The target was a response regulator receiver domain-containing protein from Halomonas.

Target sequence: MVRVFVVEDHPLMRDMLSEFLATEEGIEVVGVVESAEAALERLPDPLPDLFLIDMSLPGMSGIELLRQLREREPGSCCAMLSGHGEKHYVEQALNAGARGYILKGEPDELPLAIQRISHGERFVSHELQR

Starting minibinder sequence: NNSGYTRKEIKRFFRKWFKFFRRRFGKMEGLRIMRRFLKKNFTEEEFEEYFNFLLYVAENEGDGDDDQ

The predicted pose of the binder on its target:
């Protein structure tokens, strides 16, 4: 059971991600928030196994949230979500310590990515590896 | 205020998620799931546009067919 915490500001995407992931065997959604600030204020105890963080958050960015989570909890495992992938952002996210970069428009990849990252692998959406 | 998705991006997104749900649950359940998300998140006018688009996808882009 991988405990997943979702940070996504777009209401449609937030609803679809949380409801979809809640139906997946081996995945438990332990938190869903709309901003980086809300994530930092509402961290579950125990911490999630994986944070799924949208790249395009208003206010504090997804990358900045990643950095703060790793600073507060050095073992934090984070993967970035993006609605439209650009290879430049993949490198930025990985260099900041993300263990994955996942396209929200590729739902087949979400459960796979979560499982691979939970076993210590890195995952980048297939379209962005070309 | 262009941090959101365009209508074209939203339609592309919905096509992929609908086809994913169709593969897993069948066409009718896939449409029911998408209708729920669309009704919750859009105005009546936006709902009609996006749901009619998905009805077109359901009729014209293969039953059980995997995306390219």
């Amino acid at each position: 059971m991988v405990r997943v915490f979702v940070v996504e500001d777009h209401p449609l995407m937030r609803d679809m991600l949380s409801e979809f992931l809640a139906t997946e065997e081996g995945i438990e959604v332990v938190g869903v928030v709309e901003s980086a600030e809300a994530a930092l204020e509402r961290l579950p105890d125990p911490l999630p196994d994986l944070f799924l963080i949208d790249m395009s958050l208003p206010g504090m960015s997804g990358i900045e949230l990643l950095r703060q989570l790793r600073e507060r909890e050095p073992g934090s495992c984070c993967a970035m979500l993006s609605g439209h992938g650009e290879k430049h952002y993949v490198e930025q996210a990985l260099n900041a310590g993300a263990r994955g970069y996942i396209l929200k428009g590729e739902p087949d990849e979400l459960p796979l990515a979560i499982q691979r990252i939970s076993h210590g692998e890195r995952f980048v959406s297939h379209e962005l590896q070309r | 205020n262009n941090s959101g998705y365009t209508r074209k991006e939203i339609k592309r997104f919905f096509r992929k998620w609908f086809k994913f749900f169709r593969r897993r649950f069948g066409k009718m359940e896939g449409l029911r799931i998408m209708r729920r998300f669309l009704k919750k998140n859009f105005t009546e006018e936006e709902f009609e546009e996006y749901f009619n688009f998905l009805l077109y996808v359901a009729e014209n882009e293969g039953d059980g067919d995997d995306d390219q």

All the structures and outcomes described here were predicted by computation, and none was measured in an experiment.

The first mutant carried Trp17Ile, in the binder's first helix. The tryptophan lay against the target's Met16, Phe20 and Pro107 and made a hydrogen bond to the backbone of its Lys104. This mutant was predicted to bind more weakly than the starting design, which remained the parent sequence. The model could not place it reliably on the target. Isoleucine is hydrophobic too, but it has neither the broad indole ring nor the ring NH, and either loss could have mattered.

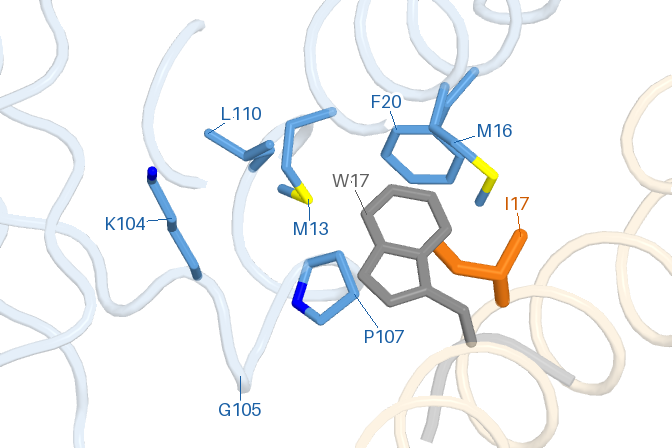
Trp17Ile, with the old side chain in gray, the new one in orange, and target residues including Met16, Phe20, Lys104 and Pro107 in blue. The close-ups each come from a single predicted structure, whose polar contacts are dashed; the discussion ignores those that don't recur across predictions.

Arg23Met, further along the same helix, replaced an arginine that formed a salt bridge with the target's Asp108. The replacement was predicted to be tolerated but brought no gain, so it was not kept. Methionine found no lasting contact, while the binder's Phe21 now touched the target's Phe20. The salt bridge seemed dispensable, or else the new contact made up for it.

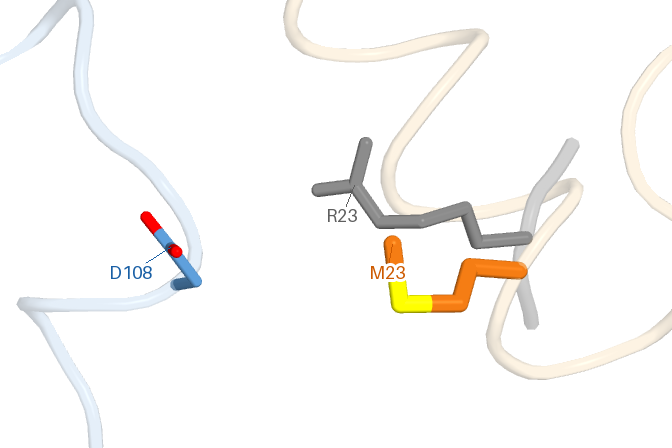
Arg23Met beside the target's Asp108.

Phe20Arg put a positive charge in the first helix, where the binder's ring had rested on the target's Phe20, Pro107 and Asp108. The mutant ranked about level with the parent sequence, which stayed in place. Arginine still leaned on target Phe20 and Pro107 and formed salt bridges with target Glu24 and Asp108. Nearby, the binder's Phe21 reached target Phe20, and its Arg24 and Phe25 reached target Thr23. The long arginine stem probably stood in for part of the ring, with its tip suiting the acidic neighbors.

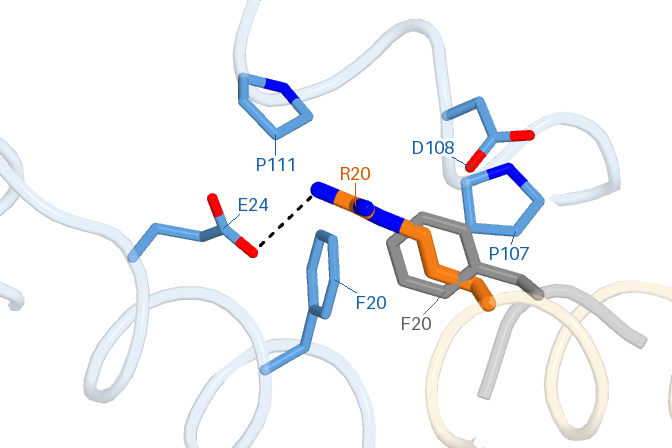
Phe20Arg among the target's Phe20, Glu24, Pro107, Asp108 and Pro111.

In the second helix, Lys40Asn exchanged a lysine that lay along the target's Asp15 and paired with its charge. Predicted binding was essentially unchanged, and the lysine stayed. The shorter, neutral asparagine only grazed Asp15, suggesting that this ion pair contributed little on balance.

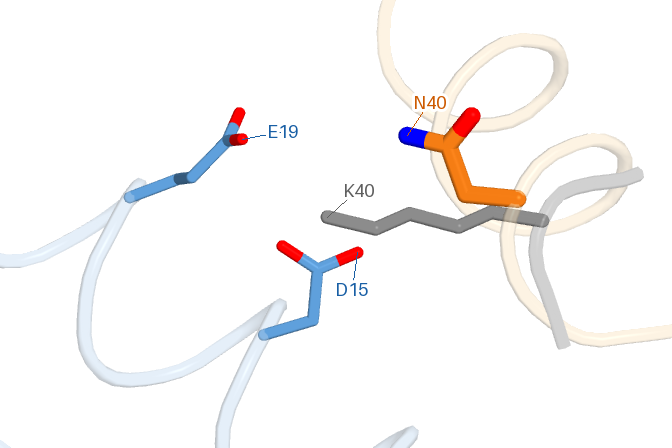
Lys40Asn with the target's Asp15 and Glu19.

Tyr5Trp enlarged a residue in the binder's N-terminal loop, where tyrosine touched the target's His10 and hydrogen-bonded to its Lys104. By the model, the mutant was about as likely to bind as the parent sequence, and it was not carried forward. Tryptophan gave up both contacts and settled against target Gly83. The loop may have been flexible enough to offer an aromatic ring more than one resting place.

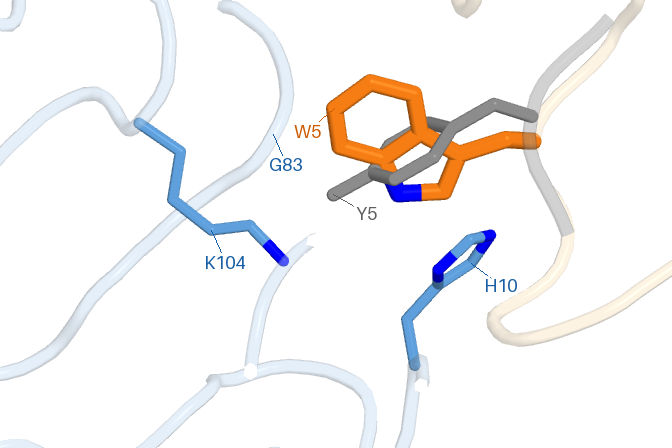
Tyr5Trp near the target's His10, Gly83 and Lys104.

Lys16Arg swapped one basic residue for another in the first helix. The lysine sat against the target's Gly105 and made a salt bridge with its Glu106. The swap was computed to be neutral, leaving the parent sequence as it was. Arginine reproduced both contacts, so either positive side chain appeared to serve.

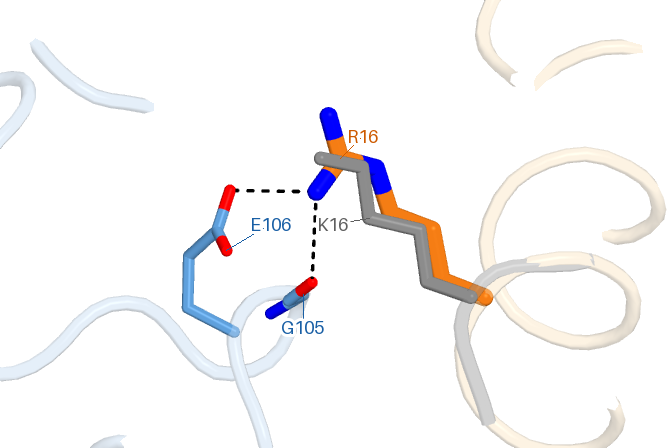
Lys16Arg next to the target's Gly105 and Glu106.

Phe13His altered a first-helix ring that nestled among the target's Met13, Met16, Lys104 and Gly105. This mutant ranked worse and was set aside. No dependable bound structure emerged from which to read new contacts. Histidine keeps a flat ring but is much more polar, and burying its nitrogens near methionines could have cost hydrogen bonds to water without supplying new partners.

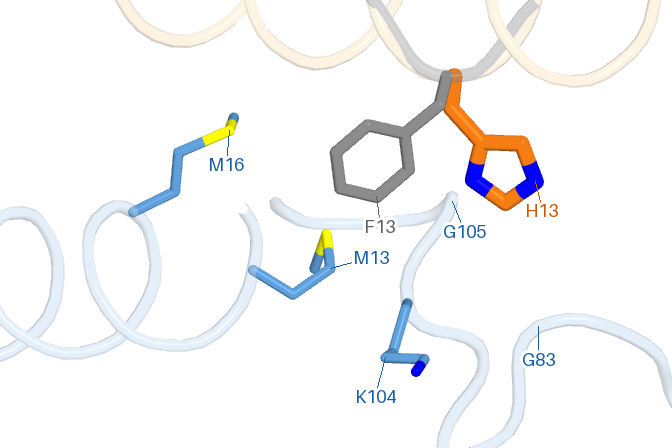
Phe13His with target residues including Met13, Met16, Lys104 and Gly105.

Phe20Tyr added a hydroxyl to the binder ring that contacted the target's Phe20, Pro107 and Asp108. The ranking hardly moved, and the parent sequence was retained. Tyrosine preserved those contacts and added a hydrogen bond to target Glu24. A bond of this kind often just replaces one with water, which may explain why it earned nothing.

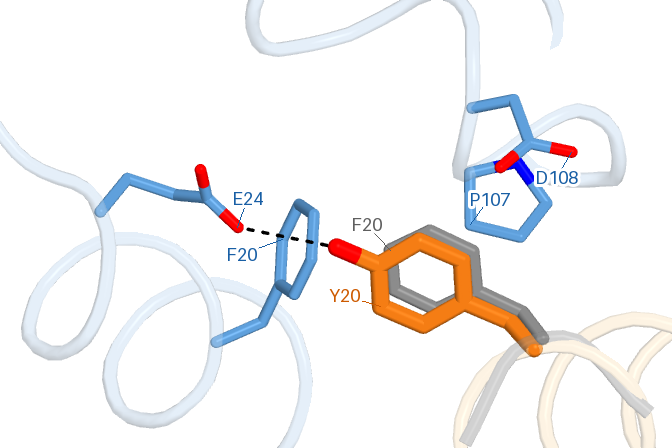
Phe20Tyr alongside the target's Phe20, Glu24, Pro107 and Asp108.

Phe13Ile put a branched aliphatic side chain in place of the ring that met the target's Met13, Met16, Lys104 and Gly105. It was predicted to be tolerated, without displacing the parent sequence. Isoleucine only brushed target Met13, Gly83 and Lys104, and the binder's Tyr5 shifted from target His10 to His84 and the backbone of Gly83. Set beside the histidine result, this suggested that being nonpolar mattered more at binder position 13 than being aromatic.

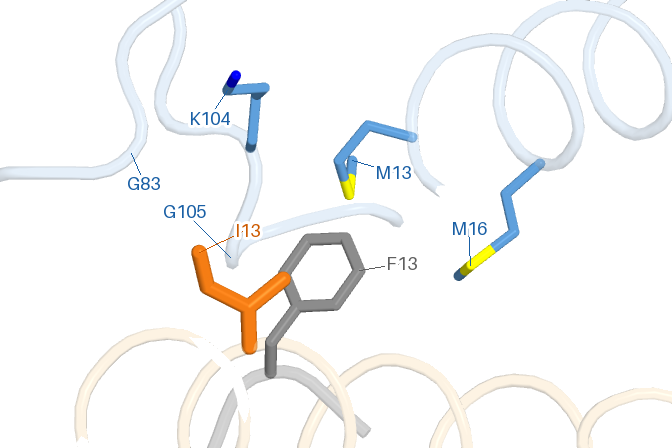
Phe13Ile among the target's Met13, Met16, Gly83, Lys104 and Gly105.

Asn41Leu changed the end of the second helix. The asparagine touched the target's Leu12 and hydrogen-bonded both to that residue's backbone and to target Asp15. The replacement was predicted to be damaging and was dropped. The model gave no trustworthy arrangement of the complex. Leucine is similar in size to asparagine, but its side chain cannot form hydrogen bonds, so the loss of the amide was the likely cause.

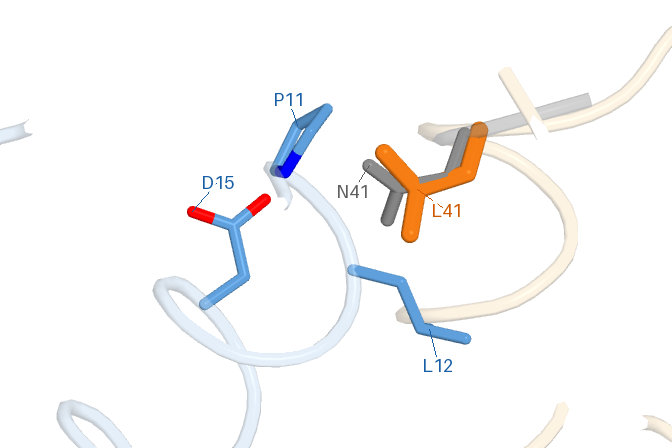
Asn41Leu by the target's Pro11, Leu12 and Asp15.

Arg12Thr shortened a first-helix residue that had no consistent contact with the target. The mutant ranked much like the parent sequence and was not adopted. Threonine made no regular contact either, which fitted a position with little role at this interface.

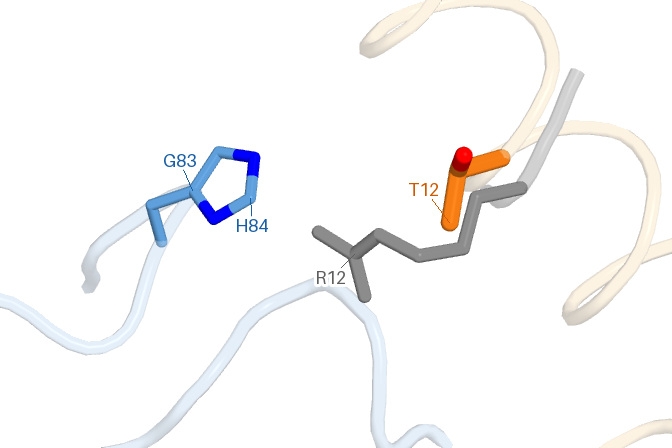
Arg12Thr with the target's Gly83 and His84.

Phe25His, late in the first helix, also changed a residue without a stable partner on the target. This mutant was predicted to bind more tightly, and it became the parent sequence. Histidine likewise made no persistent contact, so the contacts did not explain the gain. One possibility was that a more polar residue better suited a partly exposed position on the binder.

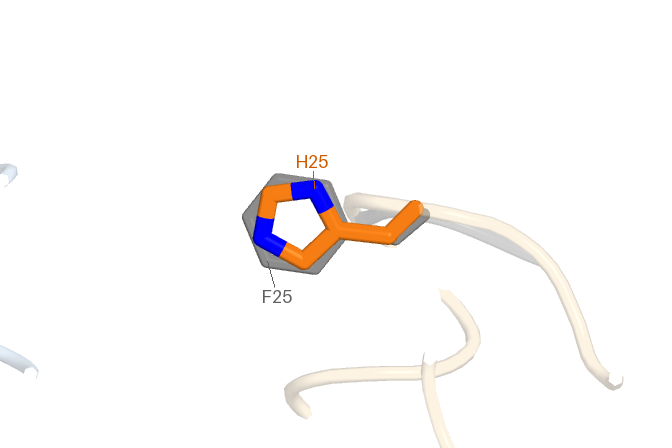
Phe25His, with no target residue close enough to be drawn.

On this new background, Phe20Asp placed a short acidic side chain where the binder's ring had covered the target's Phe20, Pro107 and Asp108. The mutant was far less likely to bind, by the model, and was discarded. Its position on the target could not be established. Since arginine and tyrosine had both been accepted here, aspartate probably suffered from being too short to cover the nonpolar patch and from bringing a negative charge close to target Asp108 and Glu24.

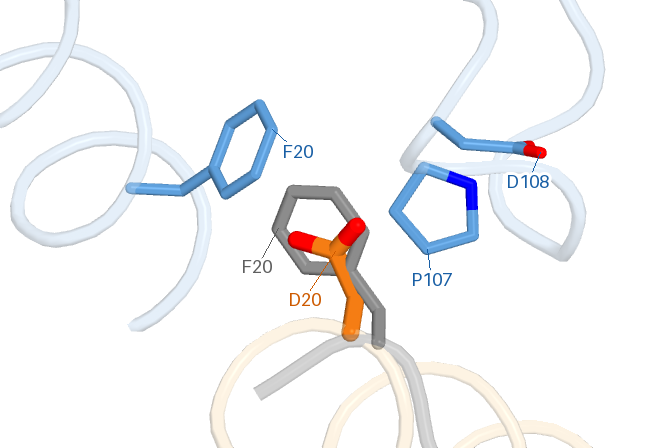
Phe20Asp facing the target's Phe20, Pro107 and Asp108.

Phe13Arg introduced a charge at a ring that, in the current parent sequence, lay against the target's Gly83, Lys104 and Gly105. It was computed to be strongly unfavorable, and phenylalanine stayed. The prediction settled on no convincing binding geometry. The outcome fitted the earlier variants at this position, as a site that took isoleucine but disfavored histidine would be expected to cope poorly with a fully charged group.

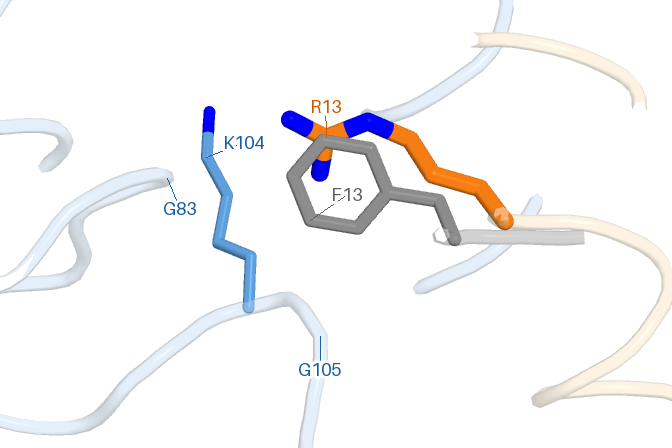
Phe13Arg with the target's Gly83, Lys104 and Gly105.

Phe37Tyr modified a second-helix ring that spanned the target's Leu12, Asp15, Met16 and Glu19. Predicted binding stayed about the same, so the parent sequence did too. Tyrosine lost touch with Leu12, kept the other contacts and hydrogen-bonded to Glu19. The binder's Phe13 also picked up target Met13, and its Trp17 picked up target Leu110. These gains and losses apparently balanced out.

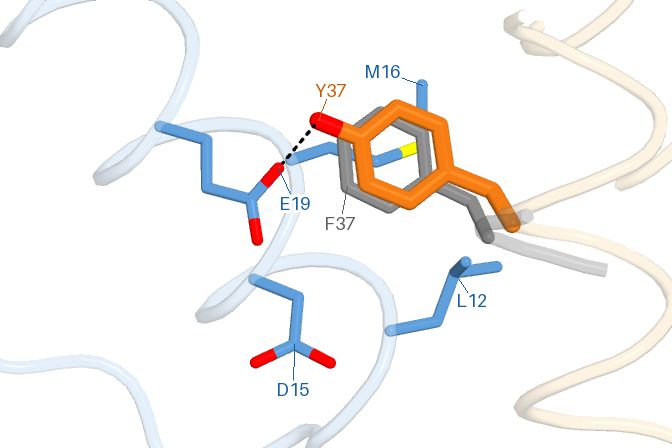
Phe37Tyr against the target's Leu12, Asp15, Met16 and Glu19.

Phe37Leu exchanged the same ring, with its contacts to target Leu12, Asp15, Met16 and Glu19, for a smaller aliphatic group. The mutant ranked better and took over as the parent sequence, now Phe25His+Phe37Leu. Leucine itself touched only Asp15 and Met16, but the binder's Phe13 gained target Met13 and Met16, and its Trp17 gained Met13 as well. Meanwhile Phe13 left target Gly83, and the binder's Tyr5 let go of target His10 and Lys104. Less bulk at position 37, which tyrosine had not offered, may have let the first helix settle more closely onto the target's methionines.

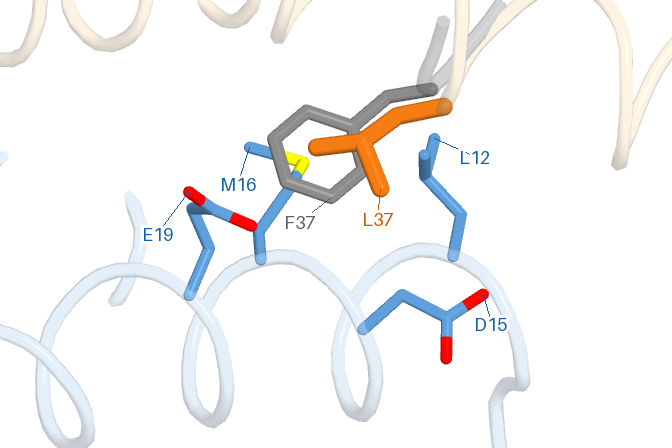
Phe37Leu amid the target's Leu12, Asp15, Met16 and Glu19.

Phe14Leu trimmed a first-helix residue whose ring rested on the target's Leu12. This mutant was predicted to bind much more tightly, and the replacement joined the other two in the parent sequence. Leucine held on to Leu12. The binder's Tyr5 regained its contact with target His10 and its hydrogen bond to target Lys104, and also touched target Gly83, while binder Phe13 lost target Met16. Leucine perhaps fitted more easily and allowed the N-terminal loop to dock, although the contacts only partly accounted for so large a gain.

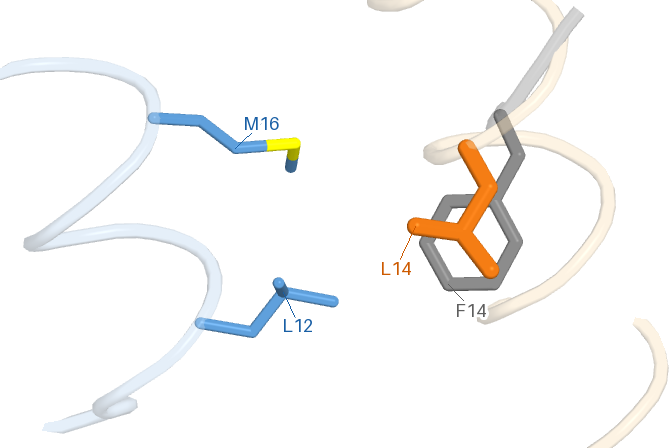
Phe14Leu near the target's Leu12 and Met16.

Asp65Ser removed a charge from the binder's acidic C-terminal tail, at a residue with no sustained target contact. The computed effect was negligible, and the aspartate was kept. Serine did not engage the target either, presumably because this part of the tail lay outside the interface.

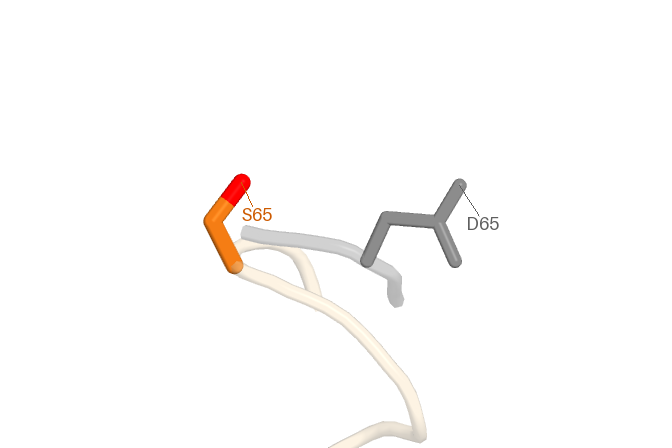
Asp65Ser, with the old binder laid onto the new pose and no target residue near enough to be drawn.

Phe21Tyr added a hydroxyl to a first-helix ring that by now contacted the target's Met16, Glu19 and Phe20. The mutant ranked on a par with the parent sequence and was not taken forward. Tyrosine stayed against Glu19 and hydrogen-bonded to the backbone of Met16, but gave up the nonpolar contacts with target Met16 and Phe20. The backbone of binder Asn2 gained a hydrogen bond to target His10, and binder Tyr5 left target His84. Trading nonpolar contact for hydrogen bonds seemed to come out even.

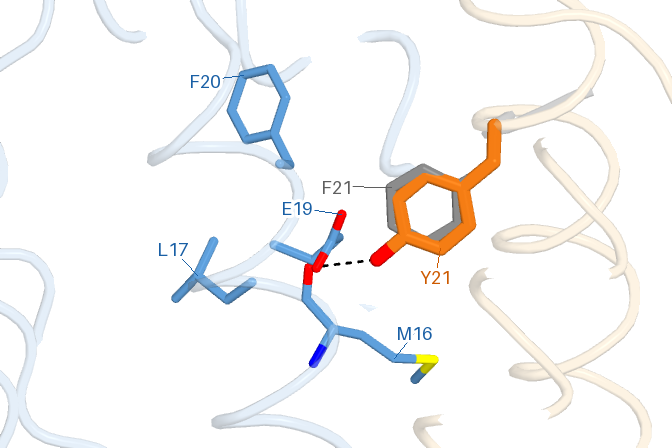
Phe21Tyr with the target's Met16, Leu17, Glu19 and Phe20.

The best design overall was Phe14Leu+Phe25His+Phe37Leu. It ranked far better than the starting design, and its interface was predicted with confidence.

Final sequence: NNSGYTRKEIKRFLRKWFKFFRRRHGKMEGLRIMRRLLKKNFTEEEFEEYFNFLLYVAENEGDGDDDQ

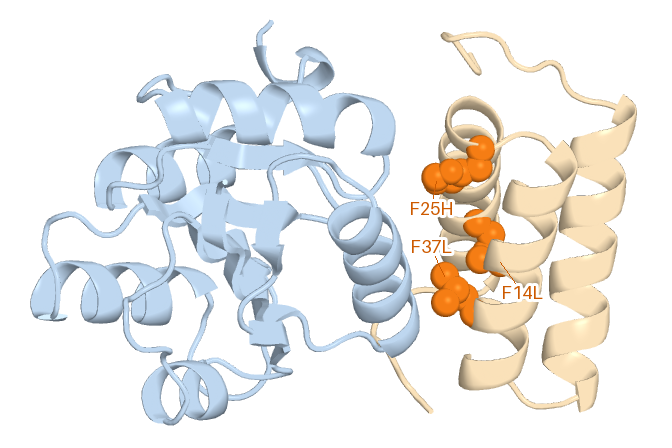
The whole final complex, with the target in pale blue, the binder in pale orange and the side chains that differ from the start as orange spheres.

Taken together, the predictions favored a binder with a nonpolar center, laid across the target helix that carries Leu12, Met13, Met16 and Phe20 and the neighboring stretch from Lys104 to Pro107. In the final model the binder's Trp17 joined these regions, touching target Met13, Met16, Leu17, Pro107 and Leu110 and hydrogen-bonding to the backbone of Lys104. Isoleucine was a poor substitute there. Binder position 13 called for a hydrophobic side chain, with phenylalanine or isoleucine both serving. Position 20 accepted phenylalanine, tyrosine or arginine, all large enough to reach target Phe20 and Pro107. At position 41 the model preferred asparagine, hydrogen-bonded to target Asp15, over leucine.

Larger hydrophobic residues were not always preferred. Leucine outranked phenylalanine at binder position 14, facing target Leu12, and at position 37, facing target Asp15 and Met16. Histidine was favored at position 25 for reasons that stayed unclear, though it touched target Thr23 in the final model. Around the center, the binder's lysines and arginines paired with the target's Asp15, Glu19, Glu24, Glu106 and Asp108. The salt bridges from binder positions 23 and 40 could each be removed at little predicted cost, and extra hydrogen bonds from tyrosines at 20, 21 or 37 brought no predicted benefit.

The predictions therefore favored keeping the binder's Trp17 and Asn41, using leucine at positions 14 and 37, and avoiding both polar or charged side chains at position 13 and a short acidic one at position 20.